Redesigning a minibinder against CcmA

The target is the cytochrome c biogenesis ATP-binding export protein CcmA from Maricaulis maris: MTEKFPDLPDLQPETLRVSGLSLSRGDITLVRDFSLDLAPGQAMLMSGPNGTGKTTLLRAVAGFVRPDAGRVVFGEGPKADSASELVAWLGHADGLKPVETPRQSLRFWAKMNDQGRDPILPLMRAMAIESLIDRPASRLSRGQQRRCALVRVALANRPIWLLDEPAGPLDGGGRARLAALVDWHRSRGGSVIAATHQSLDWPDAKRIDLGAHR

The starting binder has 68 residues and three helices: STEMLLNYFPVNVEEVDEEDLAEATAKHNALFNEQEELSDEEFQRRKQDLHDFLERIKPKVEAKKAAQ

Computed backbone of the complex, before any changes:
């Protein structure tokens, strides 16, 4: 299968540095003294049992959760704190309300990210969901909704992807398309961290066992 | 949805006042629901209004952090 990815404006490749990060929920320590460096083109797969703080760690890196200690720094120099311009986020929820269609959602997010609409159909074809563009989310499978959310992530055209269980609802074909999407992102200097309990075959991905940092 | 706002404007949502979160969500939902009826210029104007509102929330969140 040879899918053509759209020509998007060039990414500005960015580094991500996490230094001494500690996280808790209430009195329970989830992560202690965690560090990582994510370079342009790198992929990282973060594993660990459910409840080890993978989601909380990703949310802290994205700027949604305040850590107990440590720092998260994007890029270099004076724009190091601009996570909203550097990160595309995929959380547990796919972000489609039951009455929303992929067309409505993807057109909206294109406008929100100052993108044209031309990339929408090519990205939907890369995820094999182009025929679903007018189907309300209530009539999409969980896997089809996830594929739409992955198109939204790619459409944002941001250098760093933070993905929480991106393959959870995907079948084997969906996982292959996710891997191709990630390869395309990386070929453009993009980088990615995914929290996953599934085995994902991404070339040269660094594997991080979060359980070792409790 | 709260996660969709976080894609646009990352803040610690737990530190945002419920009234501010409700207003941001209402502005976001209205813009989403009306997007096909708005000209590009009108869409950009309302997008800027949402952005400006979210920027006004930031100092409140930072002040709340400092008090904790």
């Amino acid at each position: 299968m040879t899918e053509k990815f759209p020509d998007l404006p060039d990414l500005q490749p960015e580094t991500l540095r996490v230094s001494g990060l500690s996280l808790s929920r209430g009195d329970i320590t989830l992560v202690r003294d965690f560090s990582l460096d994510l370079a342009p083109g790198q992929a990282m797969l973060m594993s660990g049992p459910n409840g080890t703080g993978k989601t909380t760690l990703l949310r802290a890196v994205a700027g949604f959760v305040r850590p107990d200690a440590g720092r998260v720094v994007f890029g270099e120099g004076p724009k190091a704190d601009s996570a909203s311009e550097l990160v595309a986020w995929l959380g547990h929820a796919d972000g489609l309300k039951p009455v929303e269609t992929p067309r409505q959602s993807l057109r909206f997010w294109a406008k929100m990210n100052d993108q044209g609409r031309d990339p929408i159909l090519p990205l939907m074809r890369a995820m094999a969901i182009e025929s679903l563009i007018d189907r309300p989310a209530s009539r999409l499978s969980r896997g089809q909704q996830r594929r739409c959310a992955l198109v939204r992530v790619a459409l944002a055209n941001r250098p760093i992807w933070l993905l929480d269980e991106p393959a959870g609802p995907l079948d084997g074909g969906g996982r292959a398309r996710l891997a191709a999407l990630v390869d395309w992102h990386r070929s453009r200097g993009g980088s990615v961290i995914a929290a996953t309990h599934q085995s994902l075959d991404w070339p040269d991905a660094k594997r991080i066992d979060l359980g070792a940092h409790r | 949805s709260t996660e969709m706002l976080l894609n646009y404007f990352p803040v610690n949502v737990e530190e945002v006042d419920e009234e501010d979160l409700a207003e941001a969500t209402a502005k976001h939902n209205a813009l989403f629901n009306e997007q096909e009826e708005l000209s590009d210029e009108e869409f950009q104007r309302r997008k800027q209004d949402l952005h400006d509102f979210l920027e006004r929330i930031k100092p409140k969140v930072e002040a709340k952090k400092a008090a904790q």

The site spans a target helix bearing Phe108, Trp109, Lys111 and Met112, and a target loop bearing Phe64 and Arg66. All structures and binding effects here are computed, not measured. Each candidate is compared with the reference, the best design so far, and its swaps carry forward only if it becomes the new reference. Residues belong to the binder unless marked as the target's.

Can I order p.Asn7Arg + p.Phe43Ala without worrying about losing binding? No, predicted binding drops sharply, and the binder cannot be placed reliably. Alanine removes a helix 3 ring that rests on target Phe108, Lys111 and Met112, while Arg7 adds positive charge where Asn7 grazes target Arg152 and Arg158. Either could be responsible.

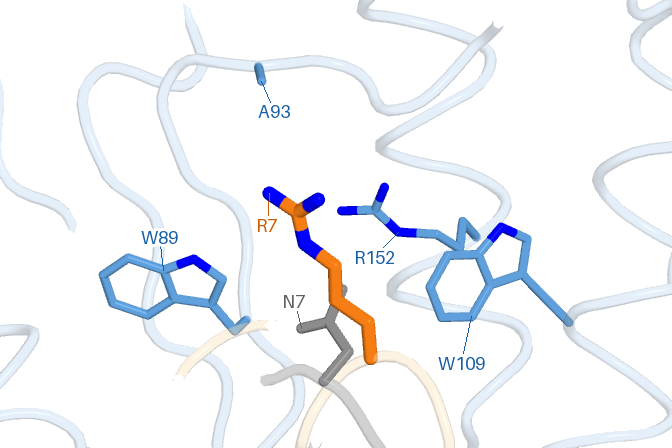
Swap p.Asn7Arg, old side chain gray and new orange, with target Trp89, Ala93, Trp109 and Arg152 in blue. Dashes in these pictures mark polar contacts in a single prediction; the description keeps to bonds found in a majority of the models.

Is p.Leu6Lys + p.Leu31Phe a help, a hindrance, or neither? A predicted hindrance. Lys6 keeps leucine's contact with target Phe64 but sits near target Arg59, which may repel it. Position 31 still meets target Phe108, while Met4 and His28 lose target Trp109.

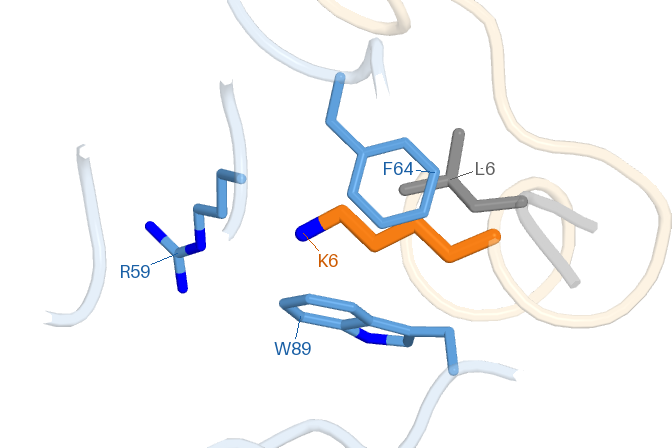
Swap p.Leu6Lys with target Arg59, Phe64 and Trp89.

After p.Tyr8Phe, how well does this binder bind? About as well as before, the model predicts. Both rings lie against target Trp109 and Met112, so the hydroxyl seems dispensable.

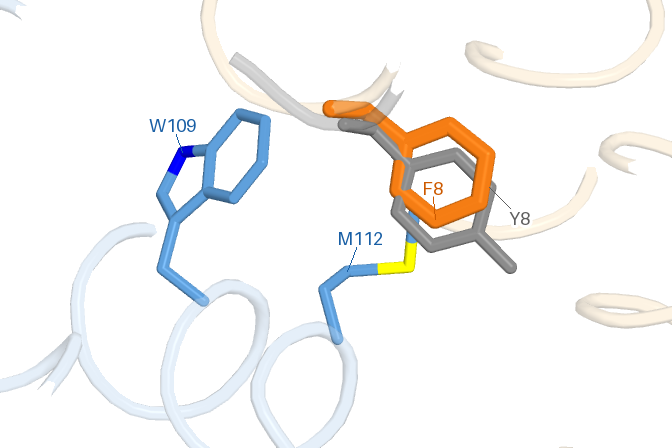
Swap p.Tyr8Phe with target Trp109 and Met112.

True or false: p.Leu6Met + p.Phe43Ile would outperform the reference? False, it is predicted to fall far short, with no dependable pose. Both swaps remain hydrophobic, but branched isoleucine may fit poorly where the flat ring meets target Phe108. The change at Leu6, beside target Phe64, could also contribute.

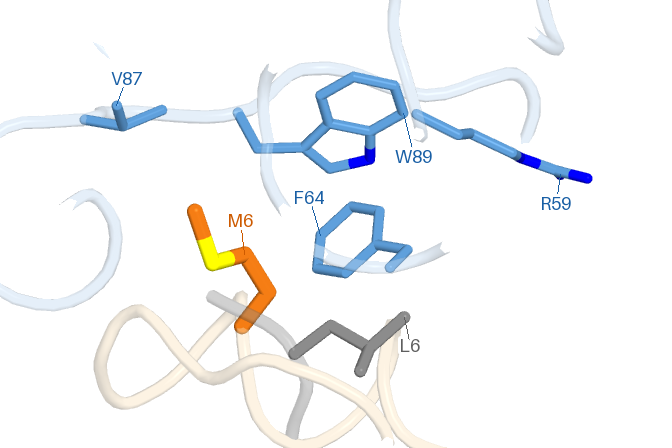
Swap p.Leu6Met with target Arg59, Phe64, Val87 and Trp89.

Rank p.Glu15Asp against the reference: which binds more strongly? The candidate is predicted to, and becomes the reference. Shortening this loop side chain loses a salt bridge to target Arg66, while Met4 trades target Gly95 for target Phe108. Lys65 also stops pressing on target Arg66, perhaps easing repulsion, but the contacts give no clear explanation.

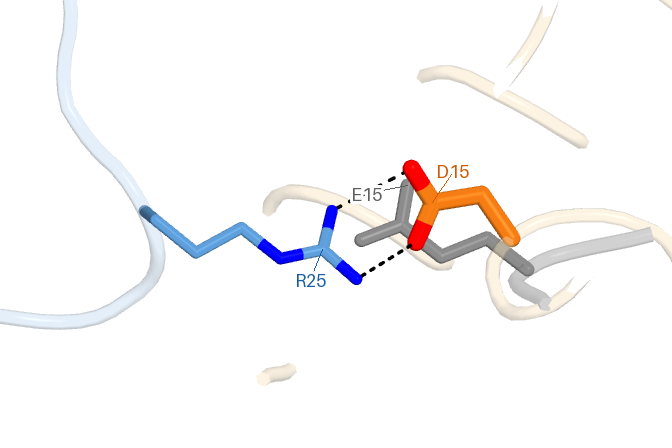
Swap p.Glu15Asp with target Arg25, the old binder overlaid on the new pose.

Can I order p.Gln68Arg without risking binding? No, binding is expected to drop. The terminal glutamine has no lasting partner, whereas arginine lies against target Arg66, probably an unfavorable meeting of positive charges.

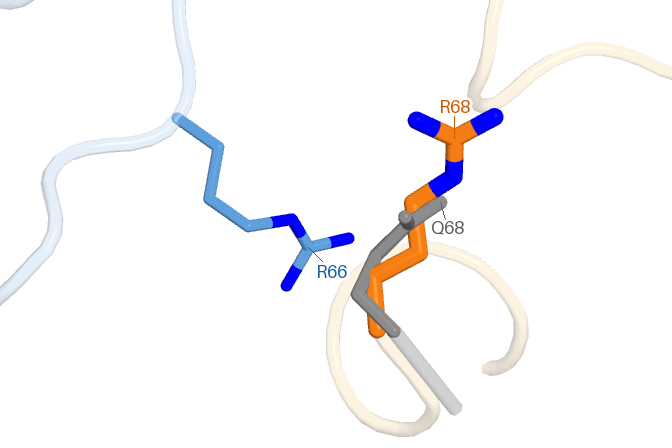
Swap p.Gln68Arg with target Arg66, the old binder overlaid on the new pose.

What is the verdict on p.Gln35Glu: help, hindrance, or neither? A large predicted hindrance. Gln35 in helix 2 hydrogen-bonds to the backbone of target Gln104 and leans on target Phe108. Glutamate does neither, plausibly because it lacks the amide donor and its charge is costly to bury. New salt bridges from Glu37 to target Arg107, Lys111 and Arg117 do not compensate.

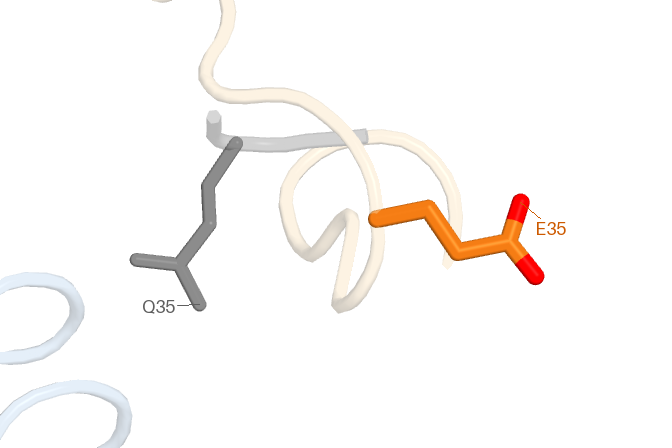
Swap p.Gln35Glu, the old binder overlaid on the new pose, with no target residue close enough to draw.

How well does the binder bind after p.Phe43Met? Far less well in the prediction, which finds no trustworthy pose. This swap isolates position 43 and suggests that a flexible hydrophobic chain cannot replace the ring against target Phe108, Lys111 and Met112.

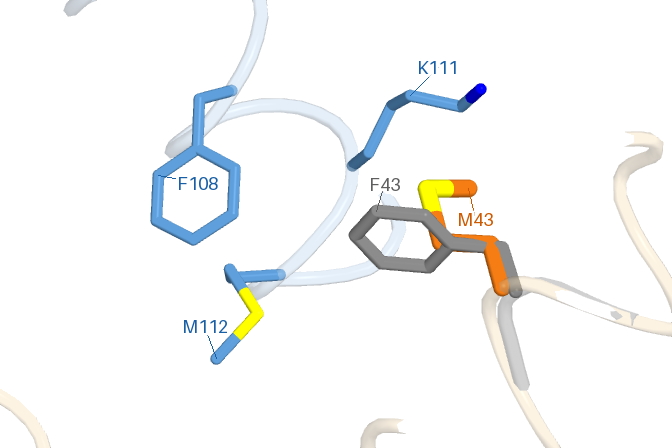
Swap p.Phe43Met overlaid on the earlier pose, with target Phe108, Lys111 and Met112.

True or false: p.Gln35Leu + p.Glu36Phe would beat the reference? False, they are predicted to tie. Leu35 gives up the backbone hydrogen bond but nestles among target Gln104, Arg107, Phe108 and Lys111. Phe36 reaches target Gln104, and Asp40 gains a salt bridge to target Lys111. These additions may offset the lost bond.

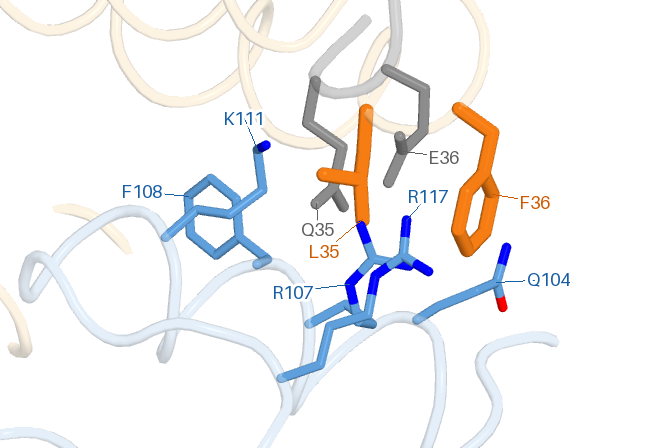
Swaps p.Gln35Leu + p.Glu36Phe with target Gln104, Arg107, Phe108, Lys111 and Arg117.

Which binds more strongly, p.Ser1Pro + p.Gln68Arg or the reference? The reference, by prediction. Neither residue at position 1 holds the target steadily. Arg68 again crowds target Arg66 and, given its effect alone, is the likelier cause.

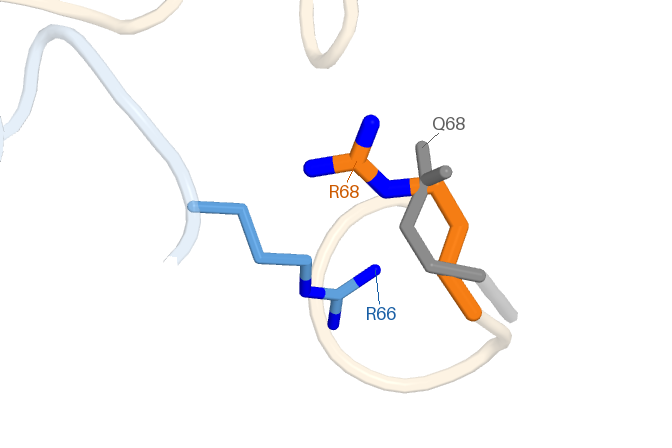
Swap p.Gln68Arg with target Arg66, the old binder overlaid on the new pose.

Can I order p.Val11Glu + p.Gln44Asn and expect to keep binding? No, computed binding falls steeply. Glu11 puts a charge where valine brushes target Phe64, and the shorter Asn44 loses faint contact with target Lys111 and Asp114. The binder shifts and Met4 leaves target Phe108, but neither swap can be singled out.

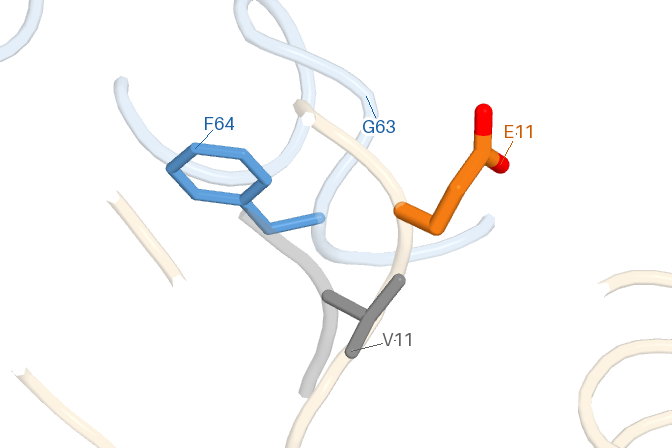
Swap p.Val11Glu with target Gly63 and Phe64, the old binder overlaid on the new pose.

Does p.His28Phe + p.Asn29Asp help, hinder, or do neither? It helps predicted binding, and both swaps enter the reference. Phe28 in helix 2 keeps histidine's contacts with target Phe108 and Trp109 and adds target Met112, a greasy patch that plausibly prefers the less polar ring. Position 29 has no stable partner before or after, though Phe32 now engages target Lys97. The credit belongs to the pair.

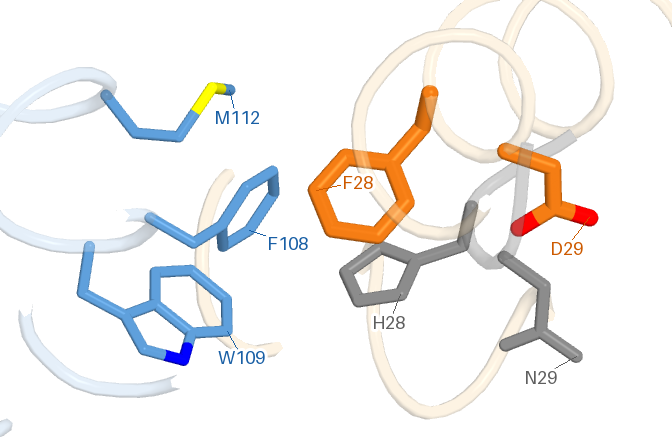
Swaps p.His28Phe + p.Asn29Asp with target Phe108, Trp109 and Met112.

After p.Asp17Tyr + p.Phe53Leu, how does binding fare? It is predicted to improve, making this the reference. Neither loop position 17 nor position 53 in helix 3 touches the target consistently, before or after, so the effect may be indirect. Elsewhere, Asn7 regains target Arg152, and Tyr8 regains target Trp109 and hydrogen-bonds to the backbone of target Met112.

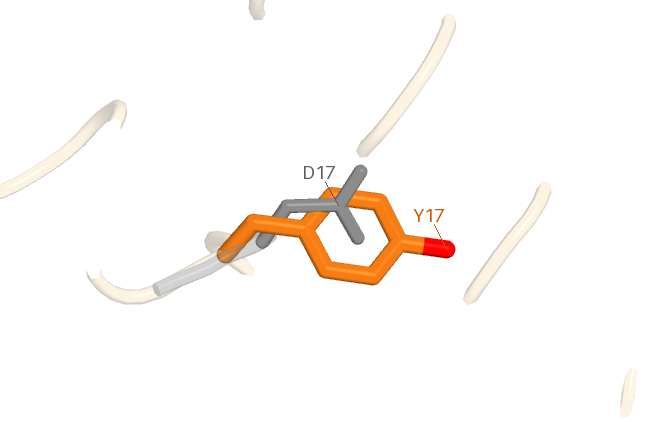
Swap p.Asp17Tyr, with no target residue close enough to draw.

True or false: p.Pro10Leu + p.Asp15Glu would outperform the reference? True in the model, and it becomes the reference. Beforehand, Pro10 rests on target Phe64 and Ser84, and Asp15 has by now formed a salt bridge to target Arg66. Neither replacement keeps a firm contact. Instead the binder repositions, and Ser1 hydrogen-bonds to target Ser84. Removing a proline may let helix 1 settle differently, though the return to Glu15 could matter too.

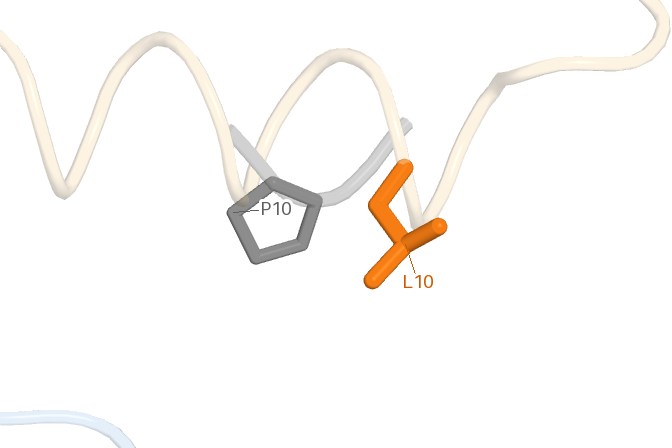
Swap p.Pro10Leu, the old binder overlaid on the new pose, with no target residue close enough to draw.

How does p.Asn7Gln + p.Gln35Leu rank against the reference? Their predicted binding looks equivalent. Gln7 preserves asparagine's contacts with target Phe64 and Trp89. Leu35 trades backbone hydrogen bonds for wider packing across target Arg107, Phe108 and Lys111, apparently an even exchange.

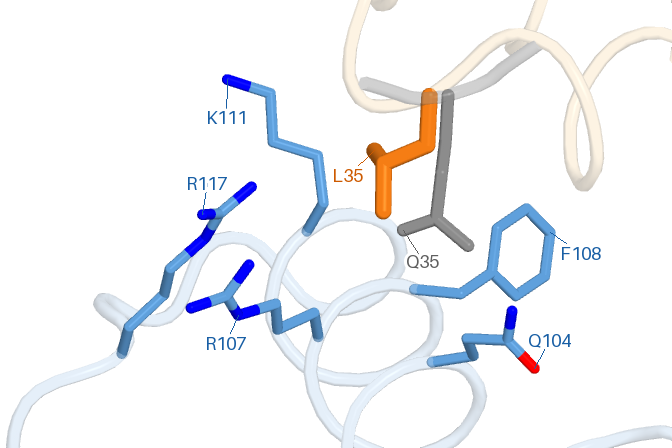
Swap p.Gln35Leu with target Gln104, Arg107, Phe108, Lys111 and Arg117.

Can I order p.Ser1Pro + p.Tyr8Phe without losing binding? Yes, binding is predicted to hold steady, so the reference stays. Pro1 replaces serine's hydrogen bonds to target Ser84 and Glu85 with packing against the latter, suggesting those bonds are not essential. Either ring at position 8 meets target Phe64.

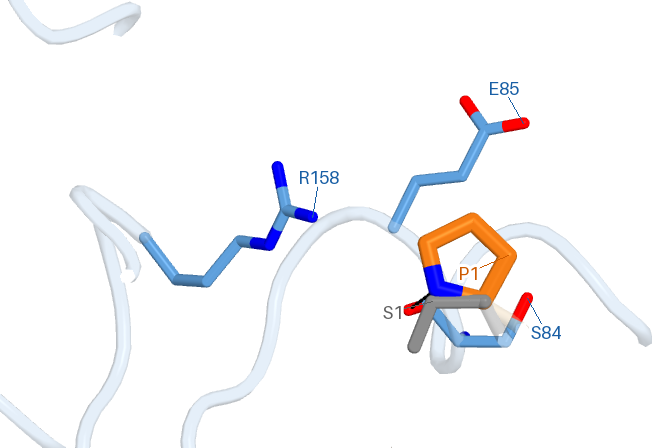
Swap p.Ser1Pro with target Ser84, Glu85 and Arg158.

Is p.Phe43Leu + p.Lys65Leu a help, a hindrance, or neither? A severe hindrance to modelled binding. Leu43 retains target Lys111 but loses target Phe108 and Met112, and Leu65 loses lysine's hydrogen bond to the backbone of target Phe64. The missing ring fits the earlier losses at position 43, although both swaps may contribute.

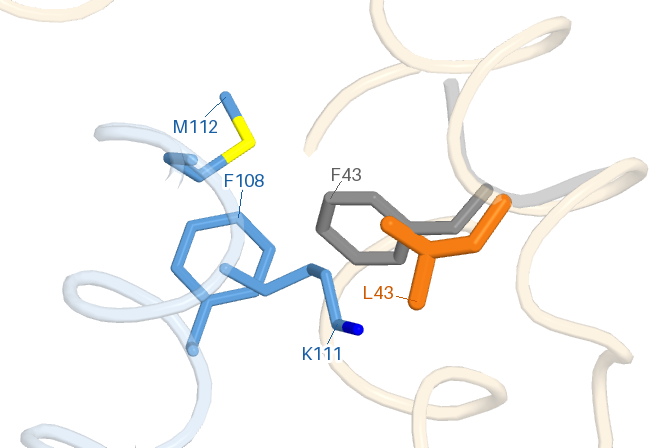
Swap p.Phe43Leu with target Phe108, Lys111 and Met112.

The best design carries p.Pro10Leu + p.Asp17Tyr + p.His28Phe + p.Asn29Asp + p.Phe53Leu, with position 15 back at glutamate. It has a confidently modelled interface and is predicted to bind far better than the start: STEMLLNYFLVNVEEVYEEDLAEATAKFDALFNEQEELSDEEFQRRKQDLHDLLERIKPKVEAKKAAQ

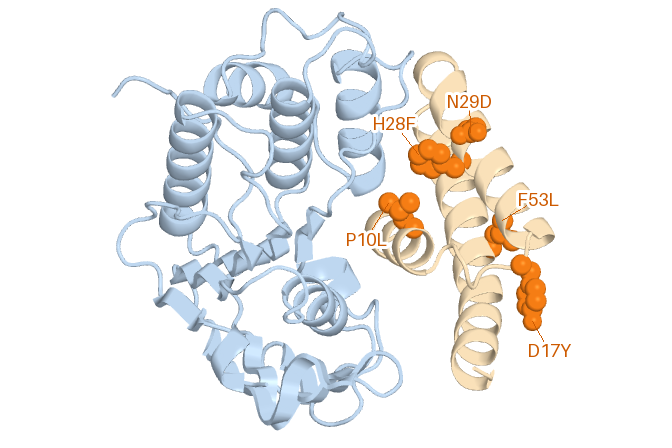
The final complex, target pale blue and binder pale orange, with side chains that differ from the start as orange spheres.

The predictions favor a hydrophobic cover over target Phe108, Trp109 and Met112, built from Phe28, Leu31, Phe32 and especially Phe43. Position 35 suits an uncharged side chain, either hydrogen-bonding glutamine or close-packing leucine. In helix 1, the favored design has no proline at position 10 and lays Met4, Asn7, Tyr8 and Val11 against target Phe64. Around these patches, the acidic Glu3, Asp29, Glu36, Asp40 and Glu62 pair with the target's arginines and lysines, while Lys47 pairs with target Asp114.

The predictions disfavor losing the ring at position 43, glutamate at 35, and arginine at 68 beside target Arg66. Lysine at 6 and glutamate at 11 also look risky, though each appears only alongside another swap.